Client: The target is a RiboL-PSP-HEPN domain-containing protein from Actinomycetes.

Its sequence is: MHTPQDVQDALDSDLAWRRVEMHTILDDARSARGPRQEALTRAGVALLYAHWEGYTKNALSLYVKFVSRRRLKLNELTPGFAGMAADSEVRRRQKLSNQRHRTALVQLLMDDSDSRLSIPSKEVNTQGNLNSDLCRELLETFGLDFEPFVTKTALIDYNLLRARNDIAHGRWASVRIDDYESLNSQVLTLIETVRNLVLTAVDNGGYRRAG

The starting minibinder is: MEELYEEVVRRLDELGDFDEASIKEVLDELAQEYFEEHGGFDLSFFLRLYEASERVVEEYLSR

Predicted starting complex, target first:
């Protein structure tokens, strides 16, 4: 990820195939009747969650890769990115006990804050369960604003994550076609919101320390 | 009058706060009560709960 255009191209490429899949399954479910429609809508909800988690993880990973390619000094990065870079470097140098790790981390930040360190994209971990609390934690760590998602916590936690968990564990789930269509639209909005947050931060230098 | 919206507002009144954390707490309470009363997941209920939460945020947090 060298340029803002590279990030935009990658984000749009990832969105495109997900949009096609979401649309295809919705059309098939709308055309189906009875037990086939019910099976498609239940499967579709699980895939909608997968697209929410998958796009969010990929978008944030692309952002980390872009920021890492800036080769900024630790003192030029926001605290979240500086912490990720420094923590990764201490772990690369030597595996330490938690107490010794903390000491090494503070020493690096205090004494070598002009160091230019890479930031590993593997720090983006949705743990297979991207709830609203984890979403907030990830966004805030990357200096991205959670405000667009304040109204979305029930949608993320219940309509997507809990529904996926119940369906994946073989529990009964009632998913009417009209409700599935509504959820499809909401997930697309969630995904586009993540895309726009990342692109805005790329364009505005949101990864840079203020001041 | 929509039943879930009014119930969310009523519980927020009992808590004495309409902040983001209190809204989430009330939504989690209603979801837990749903699961205790029902043997399965019904997307219609949770979409209505989500819609109620959007209205509460718009009315009380956007100010």
């Amino acid at each position: 990820m060298h340029t803002p255009q590279d990030v935009q191209d990658a984000l749009d490429s990832d969105l495109a195939w997900r949009r096609v899949e979401m649309h295809t399954i919705l059309d098939d479910a709308r055309s189906a009747r009875g037990p086939r429609q019910e099976a498609l809508t239940r499967a579709g909800v699980a895939l909608l969650y997968a697209h929410w988690e998958g796009y969010t993880k990929n978008a944030l990973s692309l952002y980390v890769k872009f920021v890492s390619r800036r080769r900024l000094k630790l003192n030029e990065l926001t605290p979240g990115f500086a912490g990720m870079a420094a923590d990764s470097e201490v772990r690369r140098r030597q595996k330490l006990s938690n107490q010794r790790h903390r000491t090494a981390l503070v020493q690096l930040l205090m004494d070598d804050s002009d160091s230019r360190l890479s930031i590993p994209s593997k720090e983006v971990n949705t743990q297979g369960n991207l709830n609203s609390d984890l979403c907030r934690e990830l966004l805030e760590t990357f200096g991205l604003d959670f405000e667009p998602f304040v109204t979305k916590t029930a949608l993320i936690d219940y309509n997507l994550l809990r529904a996926r968990n119940d369906i994946a564990h073989g529990r009964w789930a009632s998913v009417r076609i009209d409700d599935y269509e509504s959820l499809n639209s909401q997930v697309l909005t969630l995904i586009e919101t993540v895309r726009n947050l990342v692109l805005t931060a790329v364009d505005n230098g949101g990864y840079r320390r203020a001041g | 009058m929509e039943e879930l919206y009014e119930e969310v507002v009523r519980r927020l009144d009992e808590l004495g706060d309409f902040d983001e954390a209190s809204i989430k707490e009330v939504l989690d309470e209603l979801a837990q009560e749903y699961f205790e009363e029902h043997g399965g997941f019904d997307l219609s209920f949770f979409l209505r709960l989500y819609e109620a939460s959007e209205r509460v945020v718009e009315e009380y947090l956007s100010r």

Consultant: Every structure and binding outcome here is a computed prediction, and none is a laboratory measurement.

Client: What happens on mutating binder Phe41 to Tyr?

Consultant: This loop residue nestles among target Tyr158, Arg162, Ala163 and Ala173, with backbone hydrogen bonds to Trp172 and Ser174. The mutation is a predicted gain and enters the working design. Tyrosine keeps those contacts and adds a hydrogen bond to the Tyr158 backbone, which probably anchors the ring more firmly.

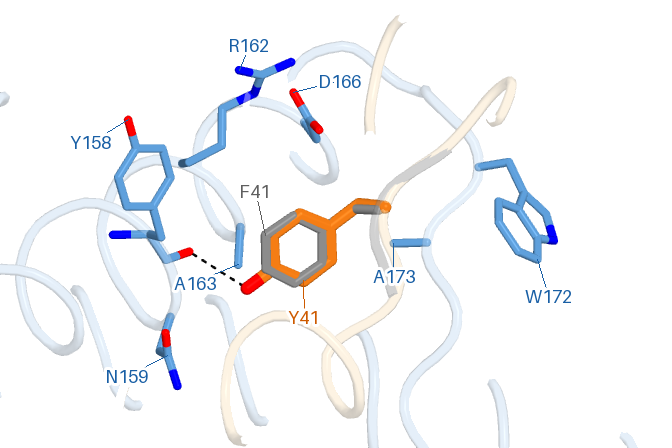
Binder Phe41 to Tyr, with the old side chain gray, the new one orange, and target residues including Tyr158, Arg162 and Ala173 blue. Throughout, dashed lines are the polar contacts of just the one model drawn; the text counts only contacts that most of the models share.

Client: And binder Asp42 to Thr, next door?

Consultant: Asp42 only grazes target Ser174. The mutant comes out far behind in the prediction, although threonine makes fuller contact with Ser174. The contacts don't explain this; perhaps aspartate better supports the loop's shape.

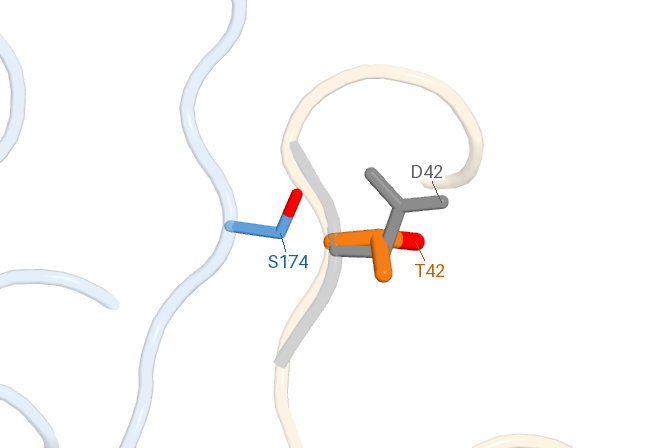
Binder Asp42 to Thr beside target Ser174.

Client: What about Phe46 to Leu with Tyr50 to Trp, in the binder's third helix?

Consultant: Phe46 rests against target Tyr158 and has a backbone hydrogen bond with Asn159. Tyr50 hydrogen-bonds to target Lys152 and touches Ala154, Leu155 and Gln186. The calculation strongly disfavors the pair. No reliable binding arrangement emerges, so neither the new contacts nor the mutation responsible can be identified.

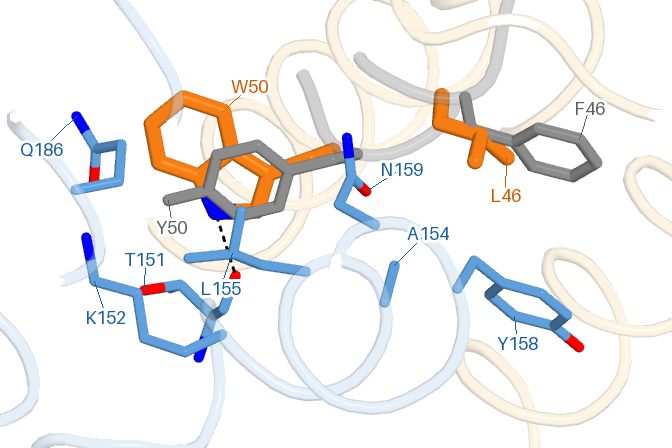
Binder Phe46 to Leu and Tyr50 to Trp, with target Lys152, Leu155, Tyr158 and Gln186.

Client: Suppose the only mutation is binder Tyr50 to Phe?

Consultant: That removes the hydroxyl from the ring lying against target Lys152. The prediction is essentially unchanged, and the working design keeps tyrosine. Phenylalanine loses the hydrogen bond and the Ala154 contact but still meets Lys152, Leu155 and Gln186, suggesting that the ring does most of the work.

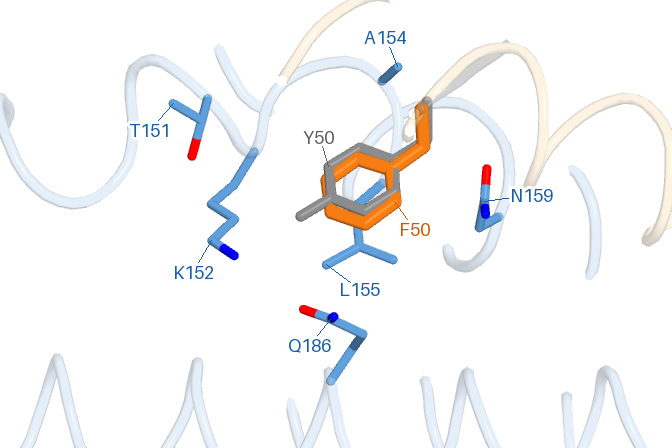
Binder Tyr50 to Phe among target Lys152, Leu155 and Gln186.

Client: How do binder Leu27 to Phe and Glu54 to Gly fare together?

Consultant: Leu27, in the second helix, brushes target Ala154 and Tyr158. Glu54, in the third, touches target Thr151 and forms a salt bridge with Lys152. The result is a large predicted loss. Phe27 remains marginal, while Gly54 makes no lasting contact. Losing the bridge, loosening a helix with glycine or crowding the binder with phenylalanine could each contribute.

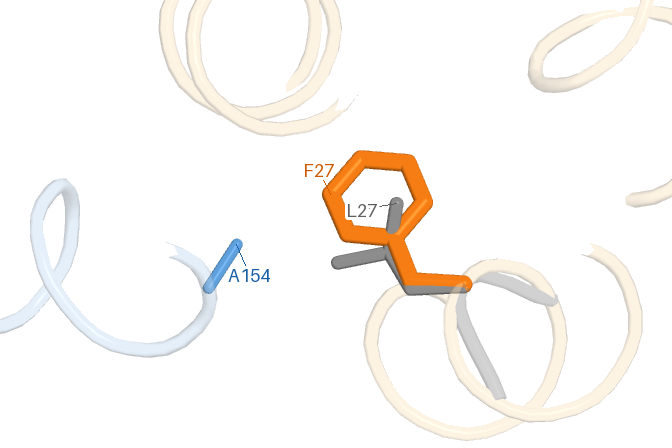
Binder Leu27 to Phe near target Ala154.

Client: And binder Leu47 to Arg with Glu54 to Asp?

Consultant: Leu47, in the third helix, leans on target Asp179, while Glu54 pairs with target Lys152. The modelled interaction gets much weaker. Arg47 forms a salt bridge with Asp179 and touches Ser182, but Asp54 loses Lys152 and hardly reaches Thr151. Aspartate may be too short, though arginine could also carry a cost.

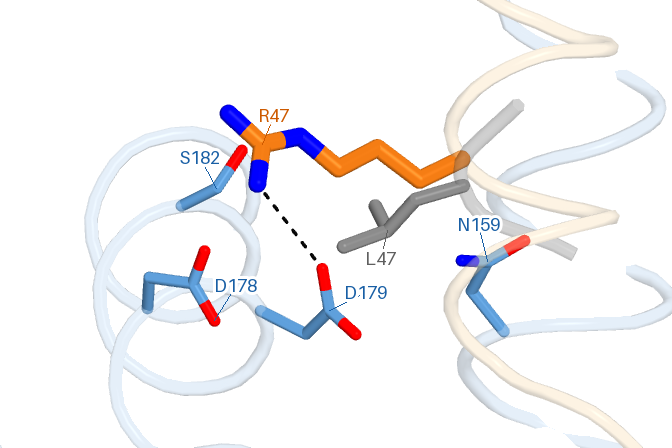
Binder Leu47 to Arg beside target Asp179 and Ser182.

Client: What does binder Glu20 to Asp do?

Consultant: Glu20, in the second helix, makes a salt bridge with target Arg136. This mutant is disfavored by the calculation. Aspartate keeps the bridge and also touches target Val150, so the contacts offer no clear reason.

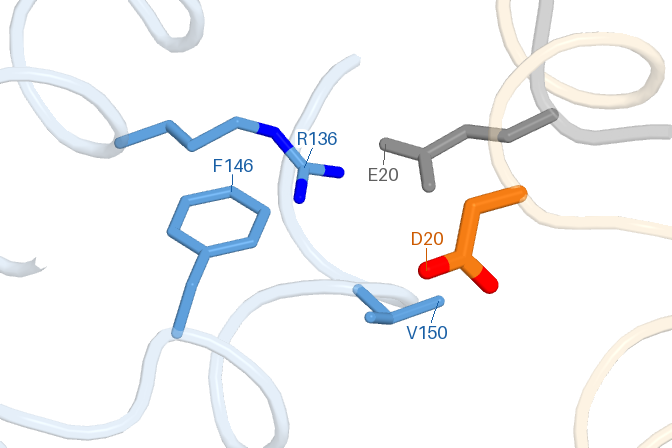
Binder Glu20 to Asp with target Arg136, Phe146 and Val150.

Client: What about binder Leu43 to Trp?

Consultant: Leu43, early in the third helix, tucks against target Asn159, Val175, Asp179 and Leu183, and its backbone hydrogen-bonds to that of Ser174. Tryptophan falls far behind in the prediction. The binder can no longer be placed with confidence, plausibly because the double ring is too bulky for this enclosed site.

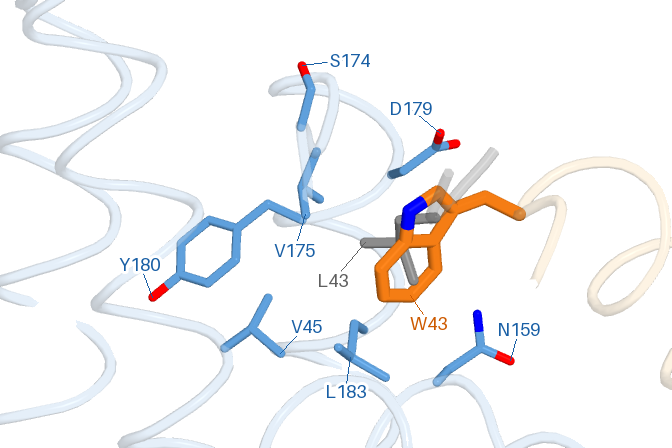
Binder Leu43 to Trp among target Asn159, Val175, Asp179 and Leu183.

Client: And binder Leu47 to Phe?

Consultant: The leucine contacts only target Asp179. With phenylalanine the modelled interaction gets stronger, and this becomes the working design. The ring spreads across target Asp179, Ser182 and Leu183. That broader coverage seems to outweigh losses elsewhere, including binder Glu54's salt bridge and binder Leu43's contact with Leu183.

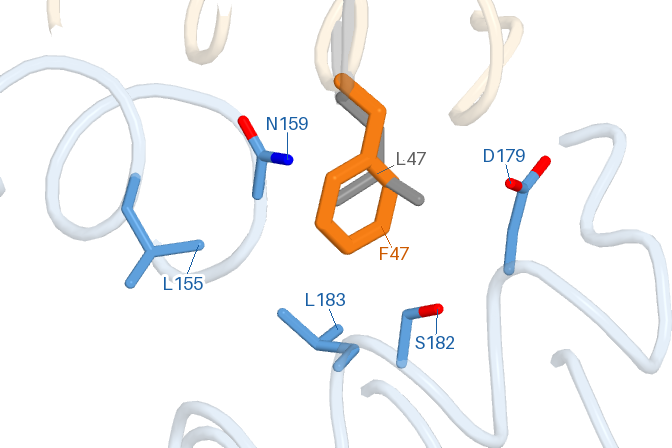
Binder Leu47 to Phe beside target Asp179, Ser182 and Leu183.

Client: How does binder Arg48 to Ser fare?

Consultant: Arg48 sits in the third helix without consistently touching the target. The prediction stays about level, so arginine remains. Serine makes no lasting contact either, as expected for a position outside the interface.

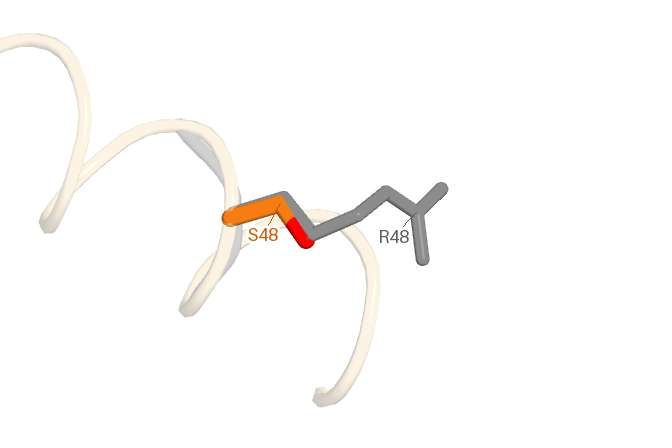
Binder Arg48 to Ser, with no target residue close enough to draw.

Client: What about binder Lys24 to Phe with Tyr41 to His?

Consultant: Lys24, in the second helix, forms salt bridges with target Asp133 and Asp157, while Tyr41 fills the site by target Tyr158 and Arg162. Together the mutations give a predicted loss. Phe24 trades the bridges for contact with target Thr153. His41 keeps the hydrogen bonds but no longer nestles against Tyr158. Either the lost charge or the smaller ring might be responsible.

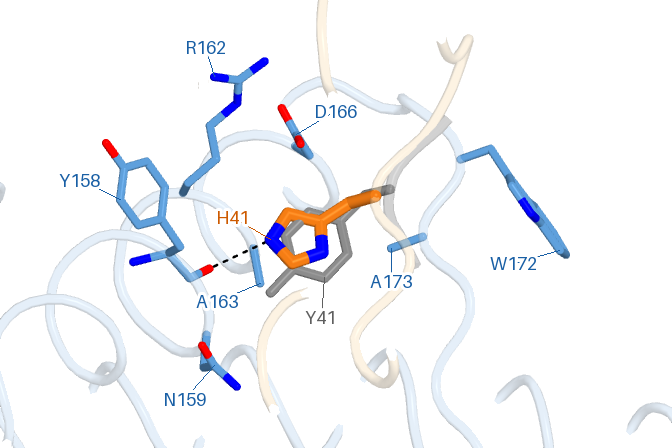
Binder Tyr41 to His among target Tyr158, Arg162 and Ala173.

Client: And binder Glu20 to Leu with Tyr50 to Phe?

Consultant: Glu20 currently pairs with target Arg136 and touches Val150; Tyr50 hydrogen-bonds to target Lys152 and meets Leu155 and Gln186. The calculation favors this mutant, and both mutations join the working design. Leu20 has no persistent target contact, Phe50 keeps the ring contacts, and binder Glu54 regains its bridge to Lys152. Phe50 alone is neutral in the earlier mutant, which hints at a role for Leu20, perhaps in stabilizing its helix, but no mutant isolates it.

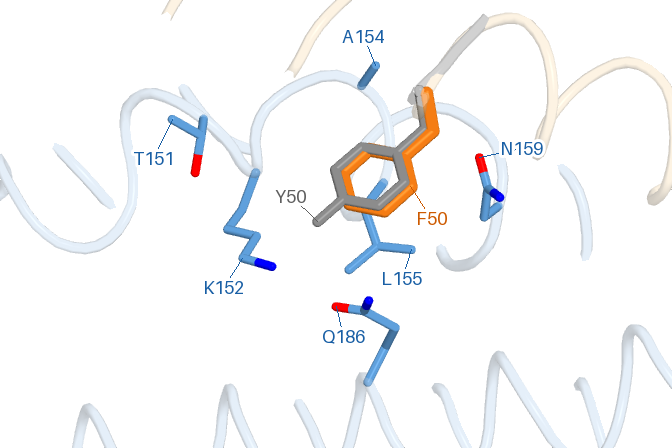
Binder Tyr50 to Phe with target Lys152, Leu155 and Gln186.

Client: What comes of binder Lys24 to Arg with Tyr41 to Asn?

Consultant: Lys24 now only skims target Ser132, Asp133 and Asp157, while Tyr41 still lies against target Tyr158, Arg162, Ala163 and Ala173. The pair comes out behind in the prediction. Arg24 forms salt bridges with both aspartates, but Asn41 scarcely reaches target Arg162 and Trp172, and binder Leu43 loses its backbone bond to target Ser174. Removing the ring probably loosens the loop more than the bridges can offset.

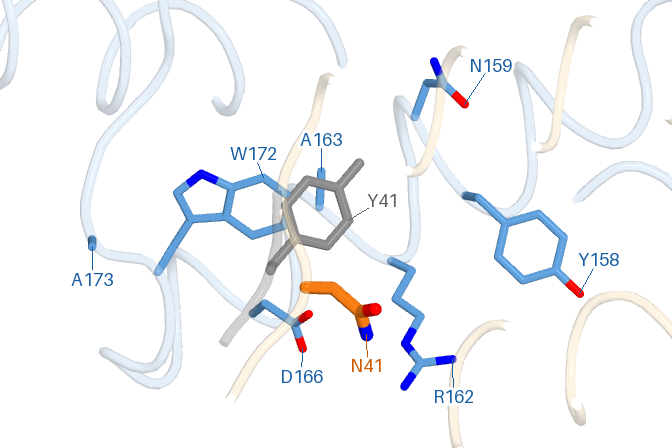
Binder Tyr41 to Asn among target Tyr158, Arg162 and Trp172.

Client: And binder Arg48 to Gln?

Consultant: Arg48 still has no regular partner on the target. The calculation shows no real preference, and the working design stands. Glutamine finds no partner either, which likely explains the indifference.

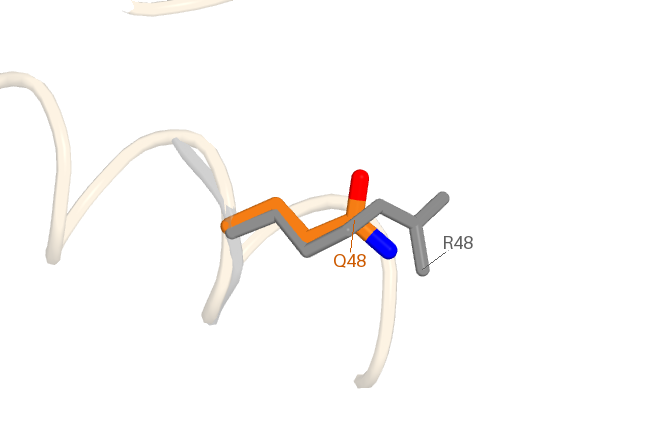
Binder Arg48 to Gln, with no target residue near enough to show.

Client: What about binder Glu58 to Ile?

Consultant: Glu58, late in the third helix, makes glancing contact with target Thr151. Predicted binding hardly moves, so glutamate stays. Isoleucine's contact is just as faint, suggesting this position is too peripheral to matter much.

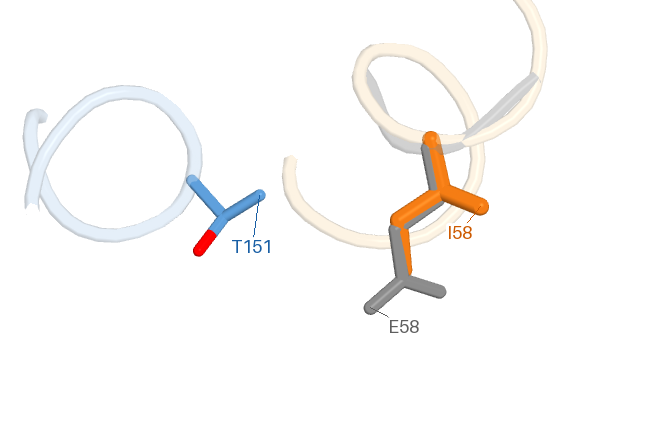
Binder Glu58 to Ile near target Thr151.

Client: How does binder Phe47 to Tyr do?

Consultant: Phe47 covers target Asp179, Ser182 and Leu183. The modelled interaction gets weaker. Tyrosine keeps those contacts and adds hydrogen bonds to the backbone of Ser182 and Leu183, but binder Ser44 loses its backbone bond with Asp179. The hydroxyl may nudge the helix, or cost more to strip of water than its bonds repay.

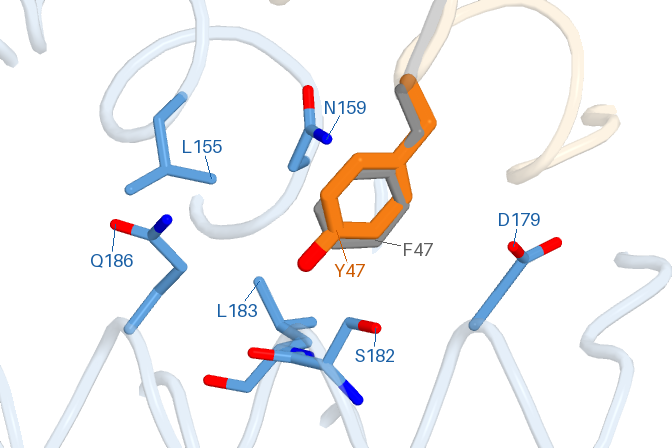
Binder Phe47 to Tyr beside target Asp179, Ser182 and Leu183.

Client: And binder Phe35 to Gln?

Consultant: Phe35, in the second helix, lies against target Arg162. The prediction is roughly a tie, and phenylalanine is retained. Glutamine hydrogen-bonds to target Arg162 and Asp166, while binder Leu27, Asp28 and Leu49 gain contacts with target Tyr158. These apparently replace the ring's contribution without exceeding it.

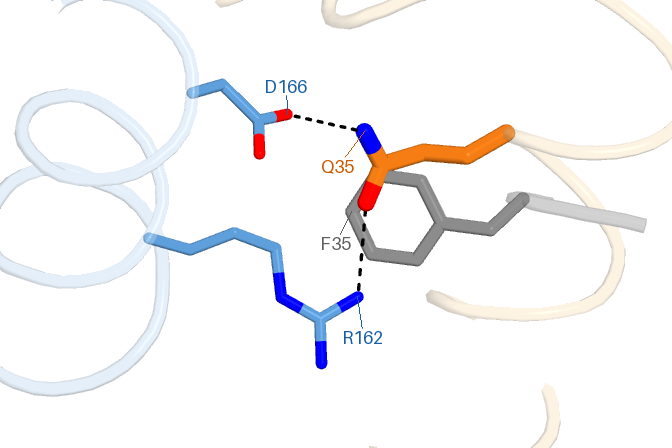
Binder Phe35 to Gln with target Arg162 and Asp166.

Client: Which design is best overall?

Consultant: The one carrying Glu20 to Leu, Phe41 to Tyr, Leu47 to Phe and Tyr50 to Phe. It comes out far ahead of the start in the prediction, with a confidently modelled interface.

Its sequence is: MEELYEEVVRRLDELGDFDLASIKEVLDELAQEYFEEHGGYDLSFFFRLFEASERVVEEYLSR

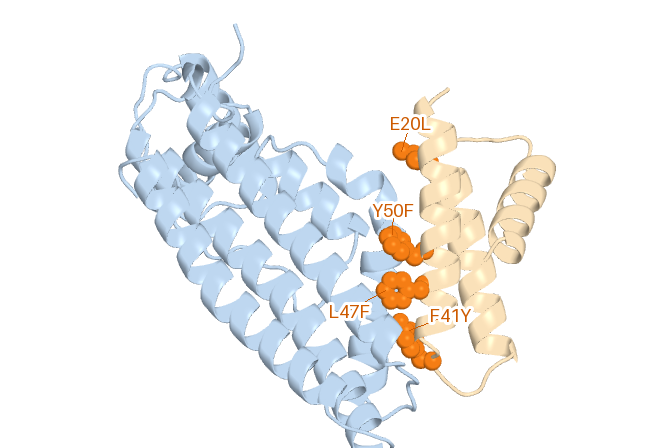
The whole final complex, with the target pale blue, the binder pale orange and side chains that differ from the start as orange spheres.

Client: So what does this target want from a binder?

Consultant: The predictions favor an anchored loop followed by a largely hydrophobic helix face. Binder position 41 prefers tyrosine, combining ring contact and a hydrogen bond at target Tyr158, while the backbones of binder Tyr41 and Leu43 pair with the target loop around Ser174. Along the helix, they favor leucine at 43 and phenylalanine at 47, over target Asp179, Ser182 and Leu183. Phenylalanine or tyrosine suits position 50, against target Lys152 and Leu155. Binder Phe46 and Val57 extend this face to target Tyr158 and Val150, respectively.

Polar support comes from binder Asp28, Ser44 and Glu54, reaching target Tyr158, Asp179 and Lys152 in turn. Binder positions 35, 48 and 58 tolerate the replacements tried, and position 20 needs no salt bridge.

The predictions argue against binder Asp20, Thr42, Trp43 and Tyr47. Smaller residues at 41, shorter ones at 54, and Leu46 with Trp50 also look risky, though that evidence comes only from paired mutations. Extra hydrogen bonds are no guarantee of a predicted gain: the same added hydroxyl is favored at 41, about neutral at 50 and disfavored at 47.